# Mutations in a minibinder designed against EngB

The target is the probable GTP-binding protein EngB from Aquificota, possibly a single domain of it. The site is a largely helical surface where hydrophobic side chains lie among charged and polar ones. All structures and outcomes here are computed predictions, not laboratory measurements.

Target sequence: MSGRKEGVVFVGSFRENFPEDNRKHVVFVGRSNVGKSSLINMLVGRKVAHVSKEPGRTRAINFFLWNDELYLVDVPGYGYAKVSGEERERWRLMMEKYFTQCREKIQWVFLLIDSQVGPTPLDRSMIEFLSSLNIPYVFVLTKEDKADQKEKEKTIKELSLLSKAPIVITSAKEGKGKKELLKFLKVE

Starting binder sequence: MKKEETVTISVDPRDVSKALREAYEKGVKTLVQNYPSGTVVRGELEEDEEGEIRPKNFVLQFLPDD

Predicted complex (target, then binder):
Amino acid sequence: MSGRKEGVVFVGSFRENFPEDNRKHVVFVGRSNVGKSSLINMLVGRKVAHVSKEPGRTRAINFFLWNDELYLVDVPGYGYAKVSGEERERWRLMMEKYFTQCREKIQWVFLLIDSQVGPTPLDRSMIEFLSSLNIPYVFVLTKEDKADQKEKEKTIKELSLLSKAPIVITSAKEGKGKKELLKFLKVE
Amino acid sequence: MKKEETVTISVDPRDVSKALREAYEKGVKTLVQNYPSGTVVRGELEEDEEGEIRPKNFVLQFLPDD
């Protein structure tokens, strides 16, 4: 009866020459330490993503095959304080290569924003970059459990002034928002 | 009725899709998009198979703190 595989498989880490098949991508971007790995793990129901801790090292884009039909694409976080100019340039070039090769396959970009902090200057640059390519994206507010109501409302207001993109509020610790995010992962 | 091969606009991120379509329909080949944070994206406008107008062969000149 069932013909579909359930689950998630790590495919690999890439800086270029990304998977070339026709599967759609859902891409996770955000500043370092925004809670991206925790969010990915909440969505897939087990630990597959790790927080990178190595300043100055070469980082890559991780691909996970979800339910044999969709890639979850984990982009290294941006904006870690005091990274070298060389490291920022390597990250930028990798982003250019990924979006150049894969842009037409992107179903959604999940742009993670810390609920307590709100959009940083780097988040604003990311909004502009995604907008410039006419790529559909969703704001995913993370760490809702750590933000008070005033902080959340301020963050939502700031994002609404920057973009018309949808906003989903999540807490990986509490599992909140998973059902809503899963709606964006359906292949049409 | 060819106009400029490269056109520069200042862009409101909230209305980008409309701006891209309008430029494409006016025959713009290369669009330079300037944004409030200092982000600049230069690319050749193309319509994809889904009908969306997007830059291809783009160069991202600022992201972030450059």
């Amino acid at each position: 009866m069932s013909g579909r595989k359930e689950g998630v498989v790590f495919v690999g880490s890439f800086r270029e020459n990304f998977p070339e098949d026709n599967r759609k991508h859902v891409v996770f971007v955000g500043r370092s330490n925004v809670g991206k790995s925790s969010l990915i793990n909440m969505l897939v129901g087990r630990k597959v993503a790790h927080v990178s801790k190595e300043p100055g090292r070469t980082r890559a884009i991780n691909f996970f095959l979800w339910n044999d039909e969709l890639y979850l694409v984990d982009v290294p976080g941006y904006g870690y304080a005091k990274v070298s100019g060389e490291e920022r340039e390597r990250w930028r070039l990798m982003m250019e290569k990924y979006f150049t090769q894969c842009r037409e396959k992107i179903q959604w970009v999940f742009l993670l924003i810390d609920s307590q902090v709100g959009p940083t200057p780097l988040d604003r640059s990311m909004i502009e970059f995604l907008s410039s390519l006419n790529i559909p994206y969703v704001f995913v507010l993370t760490k809702e459990d750590k933000a008070d109501q005033k902080e959340k409302e301020k963050t939502i207001k700031e994002l609404s002034l920057l973009s018309k993109a949808p906003i989903v509020i999540t807490s990986a610790k509490e599992g909140k928002g998973k059902k809503e995010l899963l709606k964006f992962l359906k292949v049409e | 009725m060819k106009k400029e091969e490269t056109v520069t606009i200042s862009v409101d991120p909230r209305d980008v899709s409309k701006a891209l379509r309008e430029a494409y329909e006016k025959g713009v080949k290369t669009l330079v998009q300037n944004y409030p944070s200092g982000t600049v994206v230069r690319g050749e406008l193309e319509e994809d198979e889904e009908g969306e107008i997007r830059p291809k062969n783009f160069v991202l000149q600022f992201l972030p703190d450059d």

In what follows, residues numbered up to 66 are the binder's and higher numbers are the target's. Initially, binder F58 and L60 pack around target F129, while S37 and T39 hydrogen-bond to target E128. Each mutant is made from the running best, beginning with the starting design.

## 1. R54W, K56E, D66N

These mutations likely make the binder looser than the running best. R54, on strand 4, packs against target R103 despite their like charges; K56 grazes R103, and terminal D66 grazes R88. Removing the repulsion looks sensible, but the mutant has no reliable pose, leaving the cause unclear.

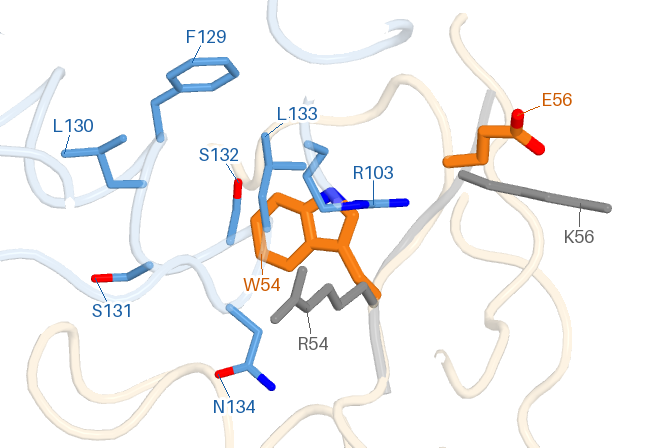
R54W and K56E overlaid on the earlier pose near target R103 and L133, with old side chains gray, new ones orange and target residues blue. Here and below, any dashes link polar atoms that lie close in one sampled model; the description keeps to bonds found in a majority of the models.

## 2. G38R, P55K, F58M

The predicted consequence of these mutations is weakened binding. G38 lies at the edge of target E128, P55 packs on S132 and L133, and loop residue F58 rests against E96, F99, T100, F129 and L133. The mutant cannot be placed with confidence; exchanging two rigid rings for flexible chains may loosen this packing.

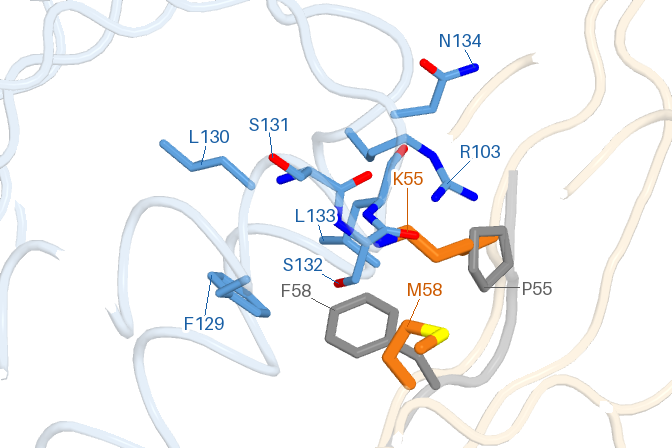
F58M and P55K overlaid on the earlier pose near target R103, F129 and L133.

## 3. P36N

The P36N variant is expected to lose affinity. P36 only brushes target E128, so direct contacts hardly explain why the pose becomes uncertain. Proline may instead shape the loop that presents S37.

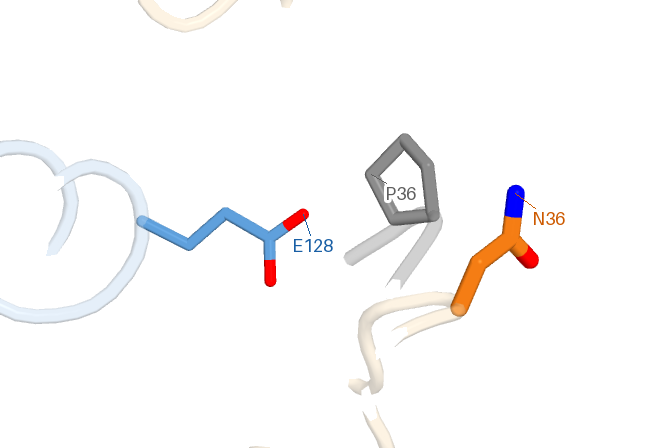
P36N beside target E128.

## 4. S17A, L20Y, F58M

Together, these give a worse predicted binder. On helix 1, S17 skims target N134, and L20 skims S132 and N134. No dependable pose emerges. Loss of the well-packed F58 ring is a plausible cause, although the helix mutations may contribute.

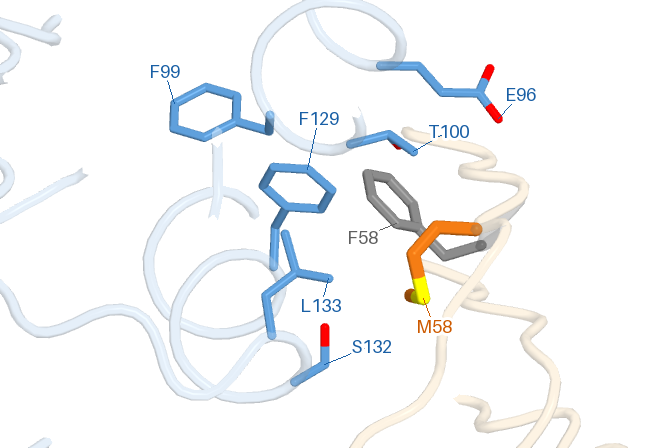
F58M among target F99, F129 and L133.

## 5. L60K

With L60K, the binder is predicted to hold the target less firmly. L60, on strand 5, packs on target E96 and F129, and its backbone hydrogen-bonds to R92 and E96. Lysine could in principle pair with E96, yet the binding mode becomes uncertain, suggesting that nonpolar packing matters more here.

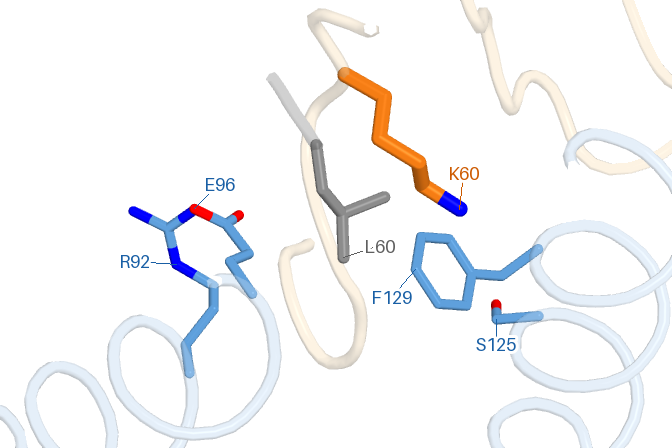
L60K near target R92, E96 and F129.

## 6. R14Y, I53Q, F58M

This combination likely loosens binding. R14 packs on target L162 and K164, and the backbone of I53 hydrogen-bonds to N134. The mutant lacks a convincing pose. F58M again accompanies a loss, but its share cannot be separated from the others.

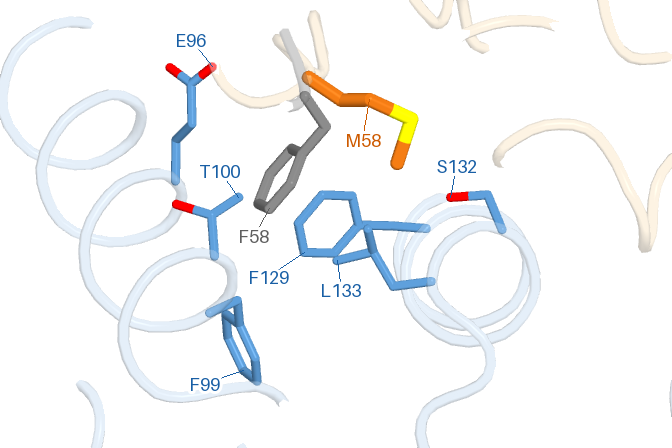
F58M with target E96, F99, F129 and L133.

## 7. S37N

The computed consequence of S37N is weaker binding. This loop serine hydrogen-bonds to target S125 and E128, also engaging E128 through its backbone. Asparagine is polar too, but yields no trustworthy pose; its longer side chain may not fit the same bonding geometry.

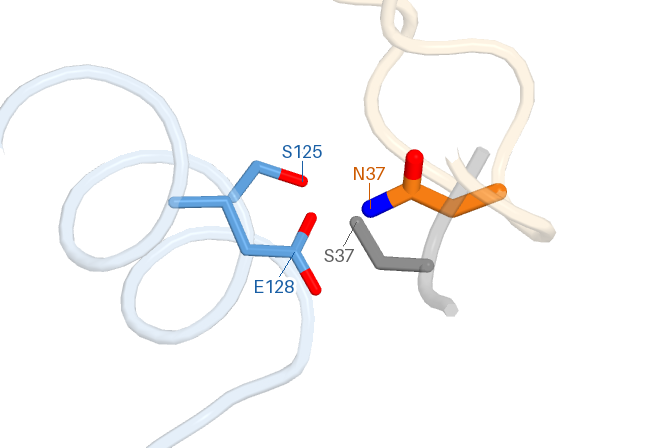
S37N overlaid on the earlier pose beside target S125 and E128.

## 8. P36G

The P36G variant is predicted to lose affinity. As with asparagine, the pose is unresolved even though proline has little contact with target E128. Both results fit a role for proline in restraining the loop.

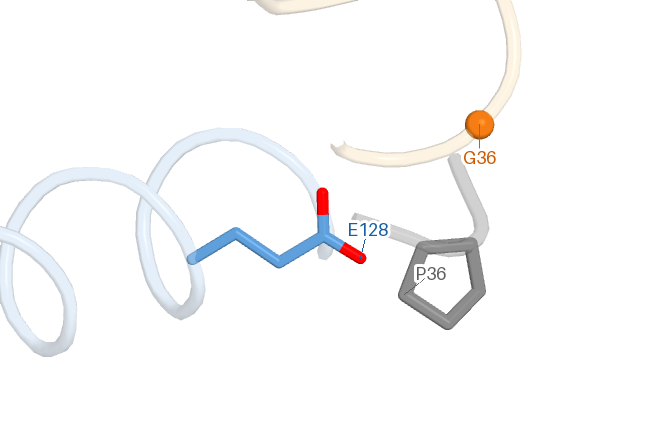
P36G overlaid on the earlier pose beside target E128.

## 9. S37N, V41T, P55V

These mutations give a poorer binder in the prediction, with no settled pose. V41T adds a hydroxyl where strand 3 packs on target S132, and P55V removes the ring lying against S132 and L133. S37N is unfavorable alone, so the other two need not be responsible.

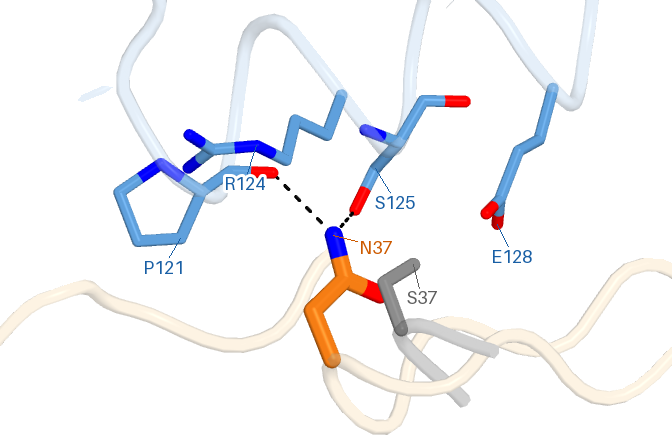
S37N near target R124, S125 and E128.

## 10. Y35F

With Y35F, the modelled binder holds the target more firmly. On strand 2, phenylalanine packs on target E128 and S132 just as tyrosine does. The tyrosine hydroxyl has no evident hydrogen-bond partner on the target, so removing it may spare the cost of burying a polar group. This mutant becomes the running best.

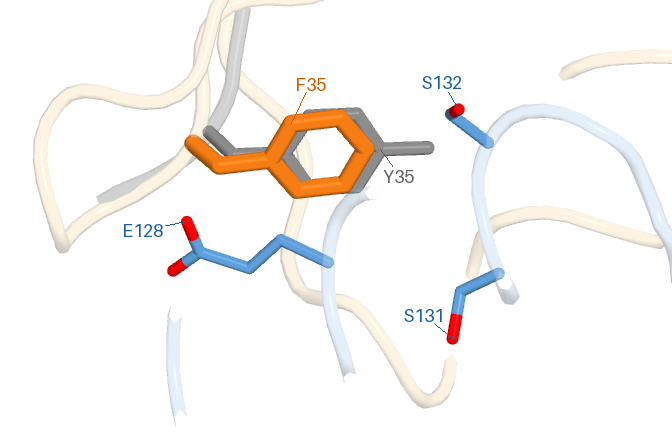
Y35F near target E128, S131 and S132.

## 11. R54Y, P55T, F58W

These mutations likely make the binder far looser than the running best, in which R54 also forms a salt bridge with target E104. Tyrosine cannot form that bridge, threonine removes the P55 ring, and tryptophan may crowd the space by F99, F129 and L133. Without a credible pose, these possibilities remain open.

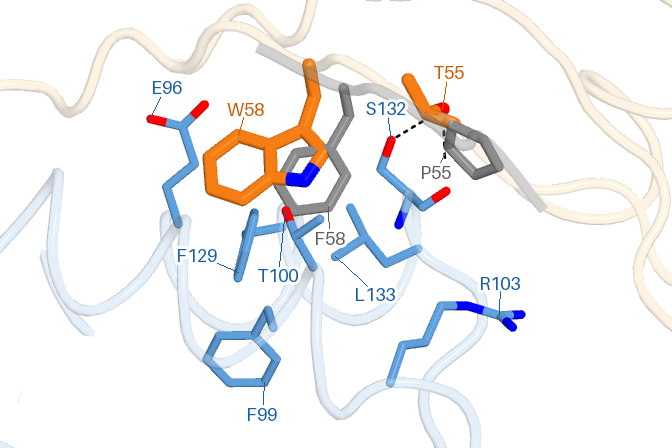
F58W and P55T near target F99, R103, F129 and L133.

## 12. L20F, R54Y, L63Y

The predicted consequence of this set is strengthened binding. L63 only grazes target P121, L122 and S125, whereas Y63 packs on R88, W91 and L122 and hydrogen-bonds to the backbone of G79. F20 turns a marginal contact with S132 into packing. Y54 gives up the E104 salt bridge but still packs on R103, now without charge repulsion.

Elsewhere, binder D48 gains a salt bridge to R103, T39 packs on S125 and E52 on N134, while R14 loses L162 and V16 loses S131 and S132. The larger aromatic surfaces plausibly help, though no mutation is isolated. All three are carried forward.

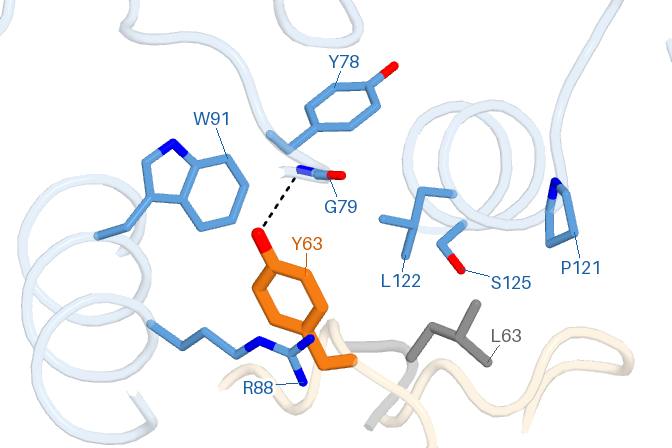
L63Y among target G79, R88, W91 and L122.

## 13. T39V

The T39V variant is expected to lose affinity. T39, on strand 3, both packs on and hydrogen-bonds to target S125 and E128. Valine retains only the S125 packing, and new packing of S37 on S125 apparently does not compensate in this background.

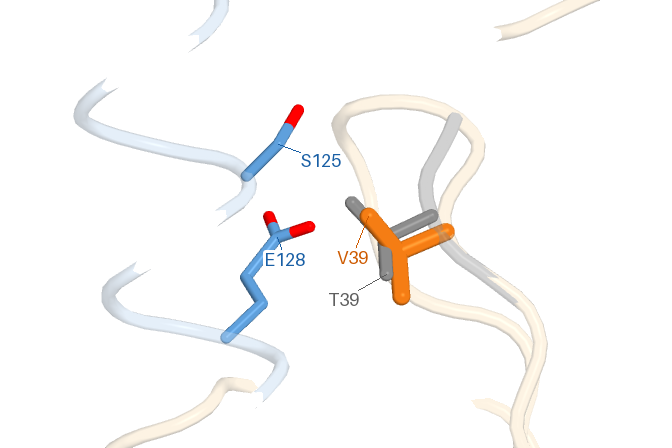
T39V beside target S125 and E128.

## 14. Q33A, T39V, V40T

Together, these give a far better predicted binder. V39 again lacks threonine's hydrogen bonds, but now packs on both target S125 and E128. Binder V16 regains S131 and D65 forms a salt bridge with R88, while E52 loses its hydrogen bond to N134.

Positions 33 and 40 make no persistent target contact immediately before or after mutation, so the contacts do not readily explain so large a gain. Since T39V alone is unfavorable, Q33A, V40T or both may act indirectly, perhaps by adjusting how the strands sit. This mutant becomes the running best.

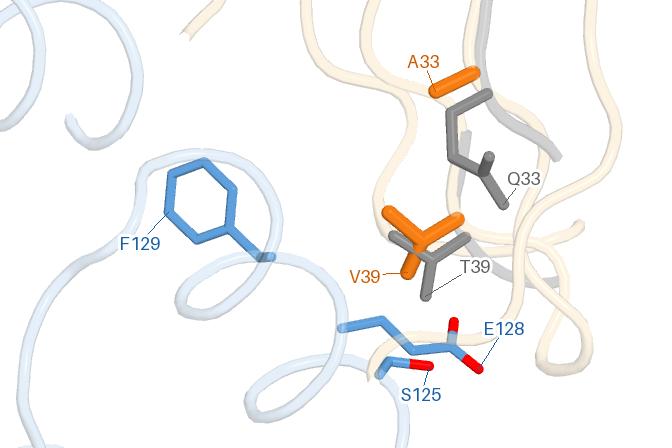
T39V and Q33A near target S125, E128 and F129.

## 15. L60Q

With L60Q, the binder is predicted to hold the target much less firmly. Leucine here packs on target R92, E96 and F129, whereas glutamine leaves the pose in doubt. Together with L60K, this suggests that the position needs a hydrophobic side chain despite its charged neighbors.

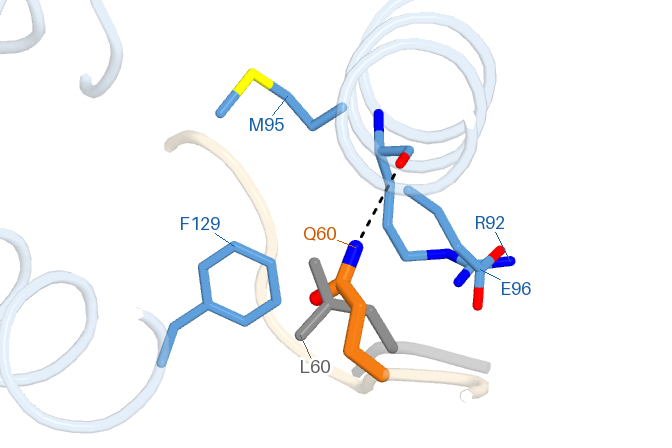
L60Q near target R92, M95, E96 and F129.

## 16. V59E, L60Q, F62M

This combination likely makes binding far looser. V59 has only glancing contact with target R92 and E96, while loop residue F62 nestles among Y78, W91, L122, S125 and M126. No secure pose is found. L60Q alone causes a large predicted loss, so the effects of the added charge and the missing ring are unknown.

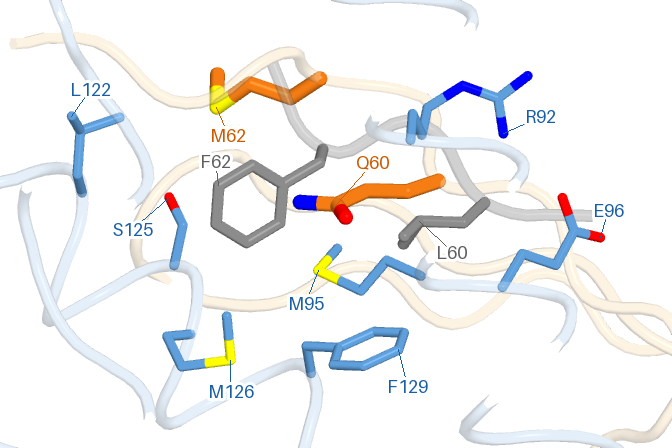
L60Q and F62M near target R92, L122, M126 and F129.

## The final design and the target's preferences

The overall best is mutant 14, carrying L20F, Q33A, Y35F, T39V, V40T, R54Y and L63Y. Its predicted binding is far better than the starting design's, and its interface is modelled with confidence.

Final binder sequence: MKKEETVTISVDPRDVSKAFREAYEKGVKTLVANFPSGVTVRGELEEDEEGEIYPKNFVLQFYPDD

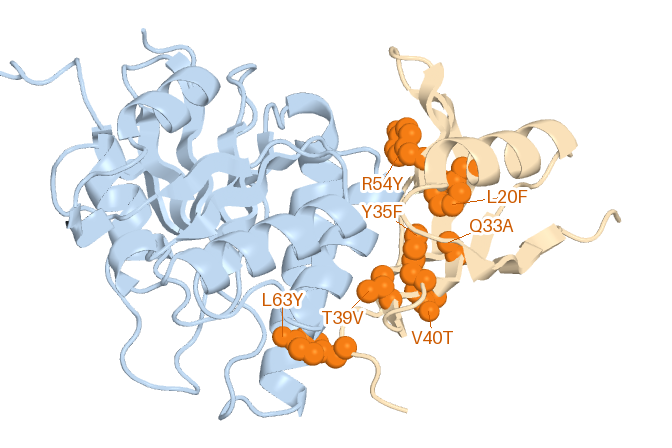
The final complex, with the target pale blue, the binder pale orange and side chains that differ from the start as orange spheres.

The predictions favor a run of hydrophobic binder side chains: F58 against target F99, F129 and L133, L60 against F129, and F62 and Y63 by W91 and L122. The evidence is most direct for leucine at 60, since the others change only in combinations. Around target E128 and S132, they favor phenylalanine over tyrosine at 35, rigid proline at 36 and a small hydrogen-bonding serine at 37. The best design also places aromatic rings at 20 and 54, and acidic D48 and D65 opposite target R103 and R88.

The predictions disfavor lysine or glutamine at 60, asparagine or glycine at 36, and asparagine at 37. Every combination replacing P55 or F58 also fares worse. Valine at 39 is favored only in company with Q33A and V40T, so these mutations are best kept together.